The target is a TlpA family protein disulfide reductase from an unclassified Hymenobacter: MNSLVIGLALLSGILRGCNSTSTDAQLAQAHTDDIERIAKWRTATLPKGQAAPDFRLMDTAGKAVDLRDLRGKVVYLDFWYSGCRPCLAEAPAADKLKQQFLGKDVVFVYVSIETNVGDWKQAVEKHHLTSSNSVHLIDPEGWHAARAYHVVGFPTYILIGRGGHIWQTEALRPSDGAKTVEALQQALAVK

Our starting design is a 65-residue minibinder: MKIKRYKSSDYSPKDAKIILREAKEVKKKGYHSMFVPTKDGKGALLMYFDDDGNVVIEYLSPDDR

Predicted complex (target, then binder):
Amino acid sequence: MNSLVIGLALLSGILRGCNSTSTDAQLAQAHTDDIERIAKWRTATLPKGQAAPDFRLMDTAGKAVDLRDLRGKVVYLDFWYSGCRPCLAEAPAADKLKQQFLGKDVVFVYVSIETNVGDWKQAVEKHHLTSSNSVHLIDPEGWHAARAYHVVGFPTYILIGRGGHIWQTEALRPSDGAKTVEALQQALAVK
Amino acid sequence: MKIKRYKSSDYSPKDAKIILREAKEVKKKGYHSMFVPTKDGKGALLMYFDDDGNVVIEYLSPDDR
Repeated sequence: MNSLVIGLALLSGILRGCNSTSTDAQLAQAHTDDIERIAKWRTATLPKGQAAPDFRLMDTAGKAVDLRDLRGKVVYLDFWYSGCRPCLAEAPAADKLKQQFLGKDVVFVYVSIETNVGDWKQAVEKHHLTSSNSVHLIDPEGWHAARAYHVVGFPTYILIGRGGHIWQTEALRPSDGAKTVEALQQALAVK
Repeated sequence: MKIKRYKSSDYSPKDAKIILREAKEVKKKGYHSMFVPTKDGKGALLMYFDDDGNVVIEYLSPDDR
């Protein structure tokens, strides 16, 4: 499929004038704006000690979960989506990490940018992400939590201390093994 | 969520160079994919290398009203 005459494309099994009528000028402008946003891409962090941005998101049972409900626990925040193969590849290491911290004041919070609830739930089940110390949330329209945490790419992990303050953005991954365990233990040790 | 997908080859040679440069930076910083919300906050793009080594750009948007 080309970017301009998406004319939508003889393309991919369904012949359609994909989505919208466009002139070459309109398509060129859209691509130019994208290039500018891509070219300005940069990492951003929230300072350690800052109050973590609040959120109220829905879990797999349709129950609302507030970040404030997690006070007293270190929060290991995992931003992901089902199309992110490296996000999913972390699942075995994440399971080991979750098992090591069973009974500790650590909660593993998954926030997906999926908007299709069915696809999201299927991915959580297929990849065995659920444990007694995990919470699975969806952030579909507006991507409010991802934007508030300055998520710039996937996967992204963030540690939040027991008091609800940023411990570390761009935290280590489950597959970093002992280093990630040490980071969680350090956050847990602070009262 | 609507997905519209492009490859770097769908862009001009100048723009494709910028895309490739930034895709390499994203990977260098340890990400699989770049996530860039749109200016109006109603959509986003994801940019990543596919299995064949091509840079893919996916536009994510909410469903139509």

The site has two sides. One is a target helix carrying H31, D34, I35, R37 and I38, followed by W41. The other is a group of loops, including V151 to F154, flanked by Y81, C84, P86, W143 and R147. The binder lays its own helix against I35 and I38, while its residues 32 to 35 run along the loops, hydrogen bonding backbone to backbone with V152 and F154.

Every structure here is computed, and every verdict on binding is inferred from those structures, never measured. We compare each variant with the parent, the best design so far.

## Y11H + S61W

With Y11H + S61W, the binder likely ranks below the parent. Binder Y11, in a loop, rests on target H31 and I35, whereas histidine reaches only H31. On the fourth strand, tryptophan trades serine's faint contact with target W143 for packing on L27. The smaller, more polar ring at 11 may cover I35 poorly, but binder D51 also loses its salt bridge to target R85. We keep the parent.

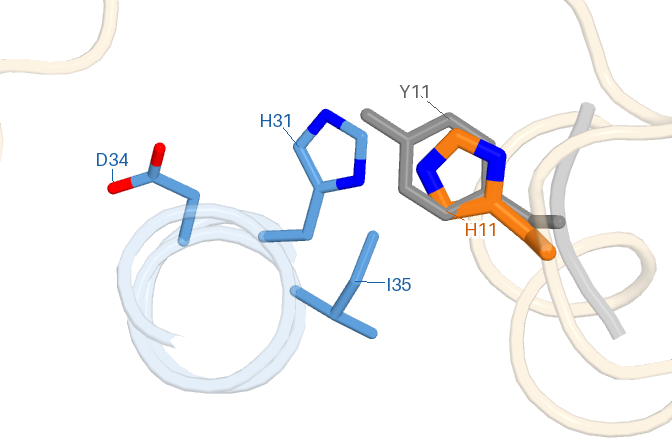
Y11H beside target H31, D34 and I35, with the old side chain gray, the new one orange and target residues blue. The close-ups each come from a single predicted structure, whose polar contacts are dashed; the text goes by what most predictions agree on, which may be fewer bonds.

## H32D + L46A

The complex bearing H32D + L46A is likely far looser than the parent's. Binder H32 packs on target C84 and P86 and pairs its backbone with F154; aspartate keeps only P86. L46, on the third strand, lies against target Y81 and F154, and alanine makes no lasting contact. The binder shifts position, plausibly because two neighbouring anchors weaken together. Neither substitution stays.

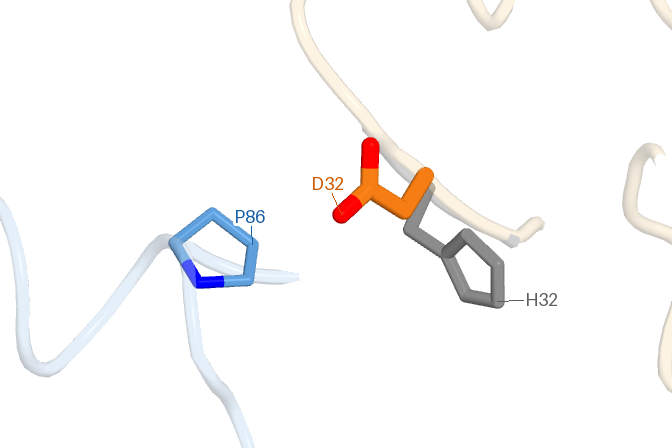
H32D near target P86, with the old binder laid onto the new pose.

## G43L + L46K

Next, the binder is changed by G43L + L46K, and the prediction is a large impairment. Loop position 43 only grazes target W143, as glycine or leucine. Lysine at 46 abandons target Y81 and F154, and the pose moves again. A charge is probably ill suited to this aromatic patch, though losing a loop glycine could also strain the binder. The parent stands.

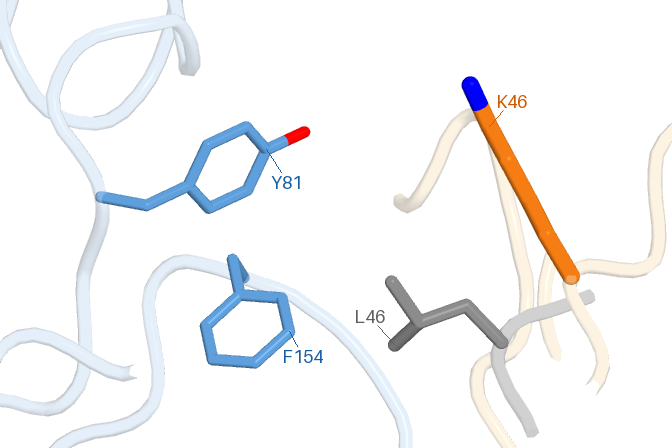
L46K with target Y81 and F154.

## M34L + V36W

As for M34L + V36W, predicted binding is essentially unaffected. Both sit on the binder's second strand. M34 packs on target I38 and W41, while leucine makes only glancing contacts. Replacing V36, which rests on target R37, tryptophan takes up I38 and W41 and hydrogen bonds to the backbone of D34. One side chain seems to cover what the other gives up. We carry neither forward.

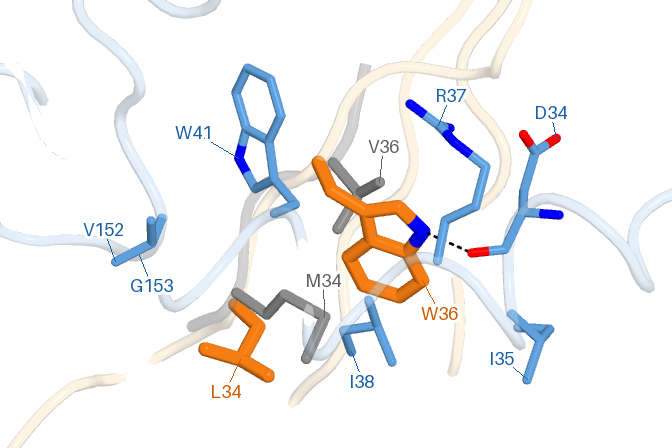
V36W and M34L among target D34, R37, I38, W41, V152 and G153.

## H32Y + G41E

With H32Y + G41E, the binder likely ranks above the parent. Tyrosine preserves histidine's packing on target C84 and P86 and its backbone bond to F154. Binder G41, in a loop, only brushes target G142 and R147, whereas glutamate packs on R147 and forms a salt bridge with it. The charge pair is the visible gain, although a larger ring against proline may also help. This becomes the parent.

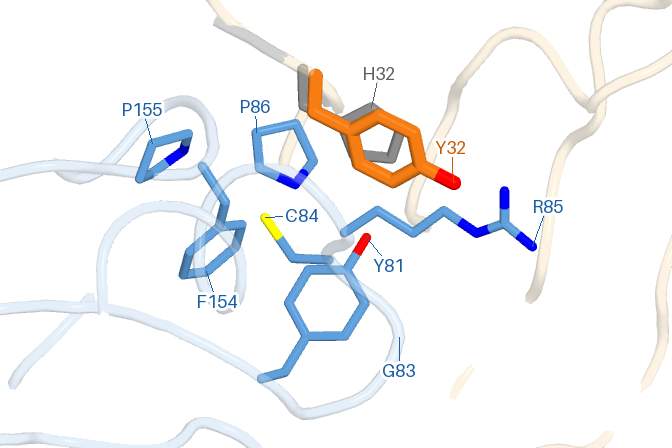
H32Y beside target Y81, C84, P86 and F154.

## E25K + S61T

The complex bearing E25K + S61T is likely no different from the parent's. On the binder's helix, E25 skims target W41, and lysine packs against it, as its long hydrocarbon stem allows. Position 61 stays marginal, with threonine just reaching target T115. These look like tolerant edge positions, and the parent is unchanged.

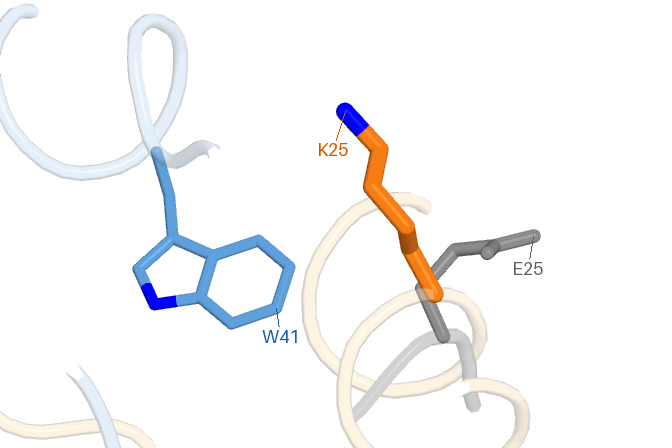
E25K next to target W41.

## V36L + P62V

Changing the binder by V36L + P62V has no net effect on predicted binding. Leucine at 36 retains target R37 and adds I38. In the binder's tail, valine keeps proline's contact with target W143 and adds E141. So extra contact does not automatically make a better design, and we leave both behind.

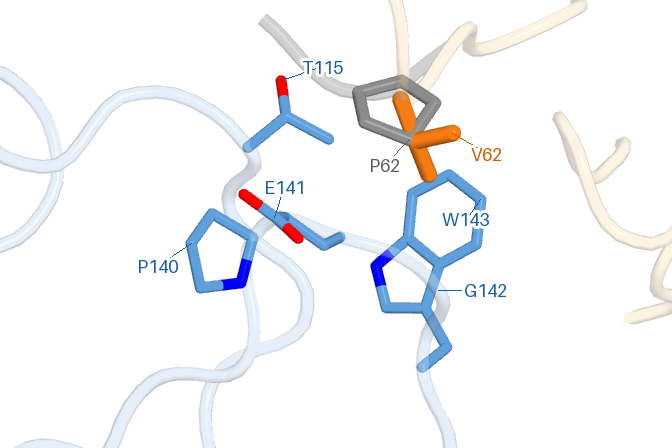
P62V near target T115, E141 and W143.

## E22P + K39L

In the case of E22P + K39L, predicted binding suffers badly. Binder E22 packs on target I38 and A39 from within the helix, while K39, in a loop, hardly reaches target D33 and R37. The variant cannot be placed reliably on the target, so we have no new contacts to read. Proline lacks the amide hydrogen a helix needs, making it the likelier culprit. We stay with the parent.

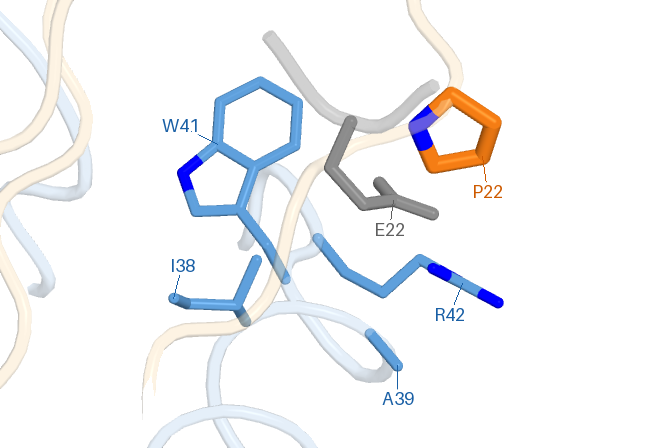
E22P near target I38, A39, W41 and R42, with the variant laid onto the earlier design's pose.

## P37A + L46F

With P37A + L46F, the binder likely ranks far below the parent. Alanine, on the second strand, keeps proline's backbone bond to target R37 and its packing on R147. Phenylalanine touches target Y81, I113 and F154, just as leucine does. Binder F35 loses target V151, but the contacts hardly explain so large a drop. Perhaps the ring crowds the site, or the strand needs proline's rigidity. Both are dropped.

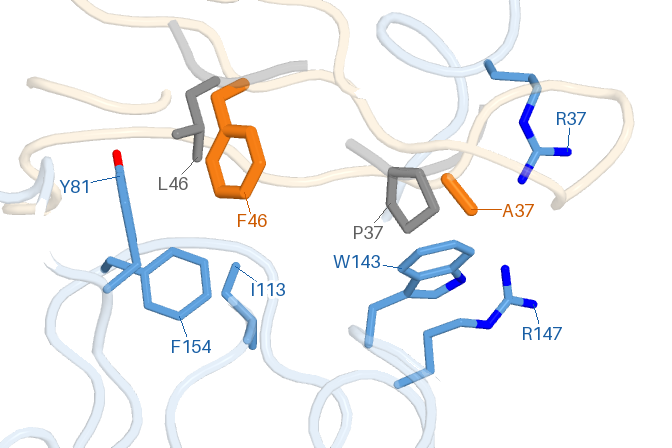
L46F and P37A with target R37, Y81, I113, R147 and F154.

## E41G + Y59H

The complex bearing E41G + Y59H is likely tighter than the parent's. Restoring glycine gives up the salt bridge to target R147, and the binder's loop instead bonds backbone to backbone with W143. On the fourth strand, histidine packs on and hydrogen bonds to target D34, as tyrosine does. Binder Y11 gains a hydrogen bond to D34 as well. We cannot divide the credit, but the salt bridge appears dispensable. The new parent carries Y32 and H59.

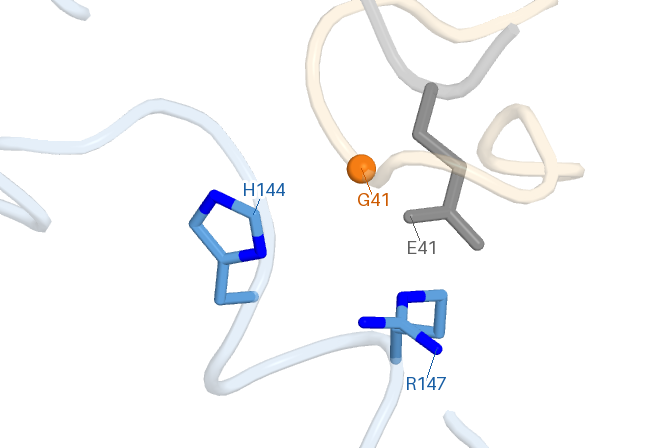
E41G near target H144 and R147.

## D40L + I57A

The binder is now changed by D40L + I57A, and a large impairment is predicted. Binder D40, in a loop, lightly touches target H144; I57, on the fourth strand, grazes target D34 and I38. Neither replacement holds a contact, and the binder moves. With so little direct contact at stake, these residues may instead support the binder's own shape. We keep the parent.

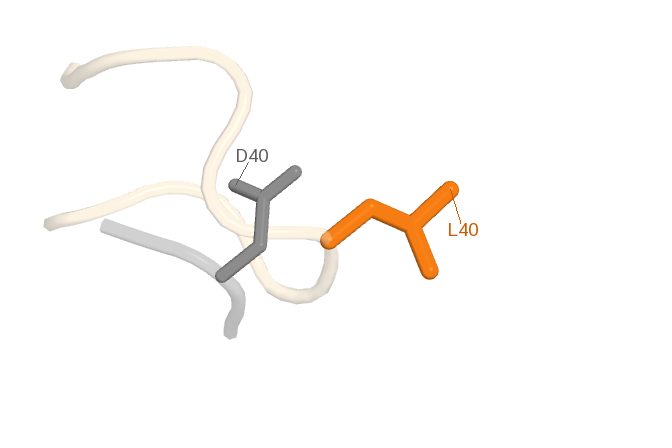
D40L, with the old binder laid onto the new pose and no target residue close enough to draw.

## K29W + G30Y

Turning to K29W + G30Y, modelled binding suffers severely. K29, at the end of the binder's helix, packs on target W41, while tryptophan only brushes R42. Tyrosine keeps G30's backbone bond to target R173, but binder V26 and Y31 both leave W41. Glycine often permits a turn that other residues resist, so the added bulk may distort this corner. Neither is retained.

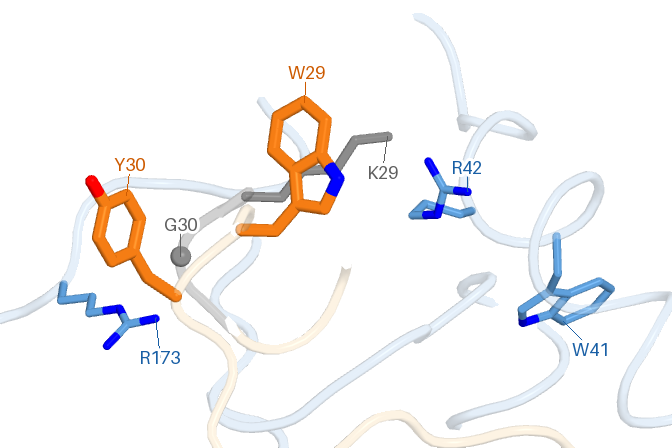
K29W and G30Y with target W41, R42 and R173.

## Y11F + D15E

With Y11F + D15E, the binder likely ranks below the parent. Phenylalanine still covers target H31 and I35, but lacks the hydroxyl that bonds to D34 and loses that residue altogether. On the binder's helix, glutamate keeps aspartate's packing on I35 and adds a hydrogen bond to H31. Together with Y11H, this suggests that tyrosine's combination of reach and polarity suits position 11. The parent remains.

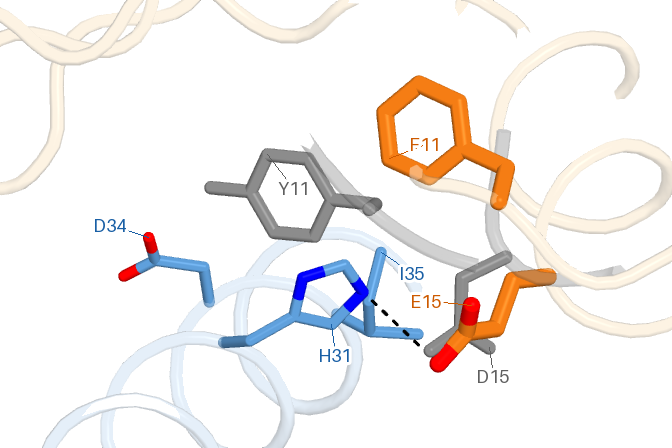
Y11F and D15E against target H31, D34 and I35.

## Y32K + Y48F

The complex bearing Y32K + Y48F is likely much looser than the parent's. Lysine keeps the backbone bond to target F154 and contact with P86, but exchanges C84 for P155. Next door, binder S33 loses its hydrogen bond to target Y81. Position 48, on the third strand, has no stable target contact either way. A flat ring probably fits position 32 better than a flexible, charged chain. We discard the pair.

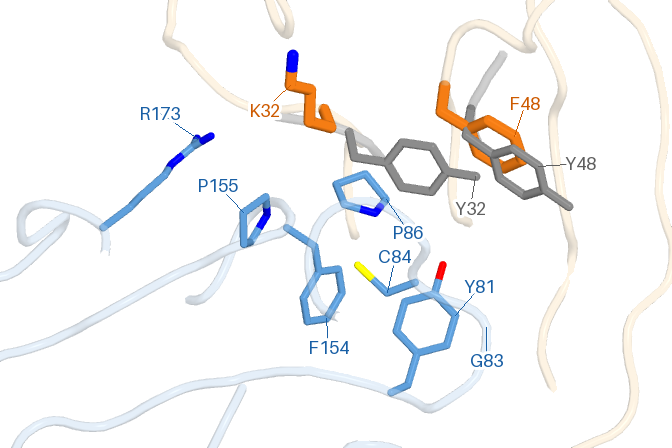
Y32K and Y48F, with target Y81, C84, P86, F154 and P155.

## M1A + A44S

When the binder is changed by M1A + A44S, the expected result is impairment. The terminal M1 spans target E114, T115 and W143, while alanine reaches only T115. On the third strand, serine keeps A44's contact with W143 and adds a hydrogen bond to target R147, yet binder G41 loses its backbone bond to W143. The new polar contact apparently cannot offset the losses, and the parent stands.

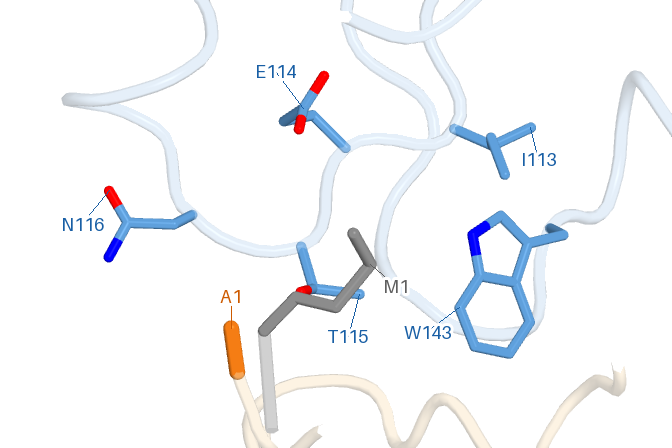
M1A near target E114, T115 and W143.

## Y32F + L46R

For Y32F + L46R, predicted binding suffers heavily. Phenylalanine preserves tyrosine's contacts and adds target Y81. Arginine, however, gives up leucine's packing on target Y81, I113 and F154 for a faint touch of Y81. Suspicion falls on position 46, where small, charged and aromatic replacements have all accompanied steep predicted losses, though always with a second substitution. Neither goes forward.

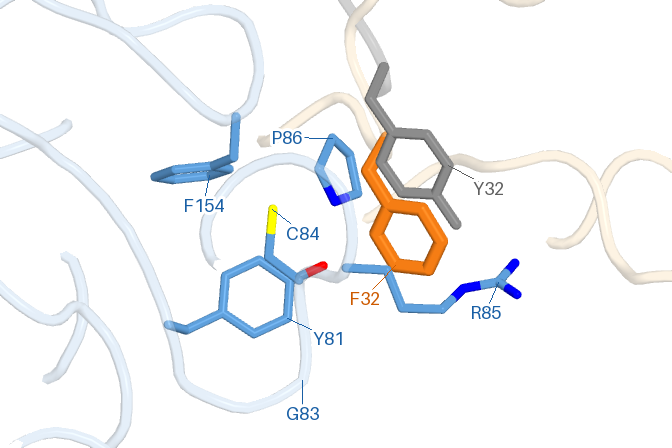
Y32F beside target Y81, C84, P86 and F154.

## I57R + D63T

With I57R + D63T, the binder likely ranks far below the parent. Arginine turns a marginal contact into a salt bridge with target D34. In the tail, where D63 barely reaches the target, threonine hydrogen bonds to the backbone of target T115. Yet the pose shifts, and binder M1 and V26 lose packing. As with I57A, we may be removing an isoleucine that supports the fold. We keep the parent.

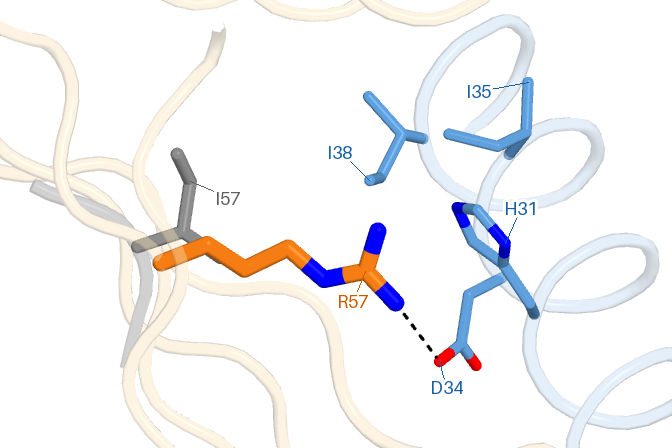
I57R near target H31, D34, I35 and I38.

## A23L + Y32H

The complex bearing A23L + Y32H is likely about as tight as the parent's. Helix position 23 makes no sustained target contact as either residue. Histidine at 32 matches tyrosine's contacts with target C84, P86 and F154. Elsewhere, the binder gains contacts with target D24 and L27 and loses some with W41. Either ring seems acceptable, which cautions against crediting the earlier gain to tyrosine alone. The parent stays.

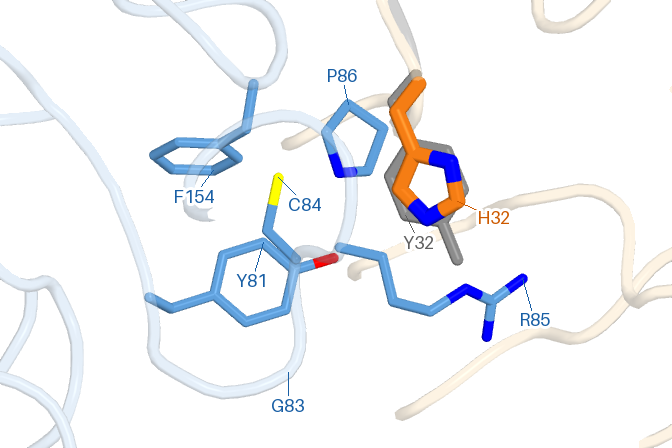
Y32H beside target Y81, C84, P86 and F154.

## What the target wants

The best design overall is the start plus H32Y + Y59H. It has a confidently modelled interface and is predicted to bind better than the starting design: MKIKRYKSSDYSPKDAKIILREAKEVKKKGYYSMFVPTKDGKGALLMYFDDDGNVVIEHLSPDDR

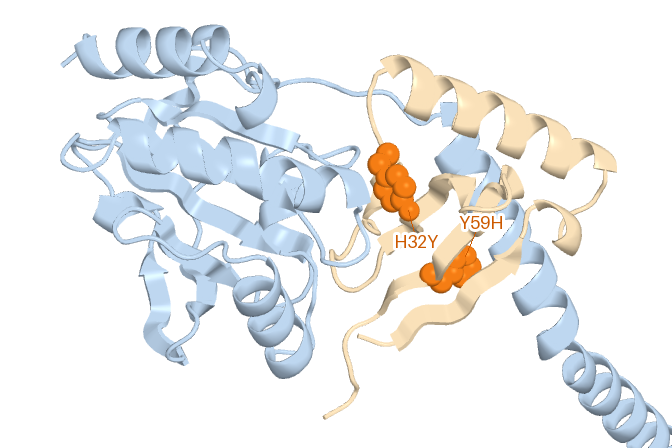
The whole final complex, with the target pale blue, the binder pale orange and side chains that differ from the start as orange spheres.

Because substitutions come in pairs, the lessons for single positions are inferences. The predictions favor keeping binder residues 32 to 35 paired with the backbone of target V152 and F154. They favor a ring at 32, tyrosine or histidine, over C84 and P86, and leucine at 46 against Y81, I113 and F154. Binder F35, never varied, packs on the adjoining hydrophobic surface.

Along the target's helix, they favor tyrosine at binder position 11 and histidine at 59, both able to hydrogen bond to D34, with hydrophobic packing on I35 and I38. Near target W143, the preferred design has methionine at 1, glycine at 41 and alanine at 44. Binder positions 25 and 62 look forgiving, and 36 accepts larger hydrophobic side chains.

The predictions argue against charge at 32, any of the tested replacements at 46 or 57, proline within the helix, and bulky rings at 29 and 30. A new salt bridge or hydrogen bond seems a poor trade whenever it unsettles the packing that holds the binder in place.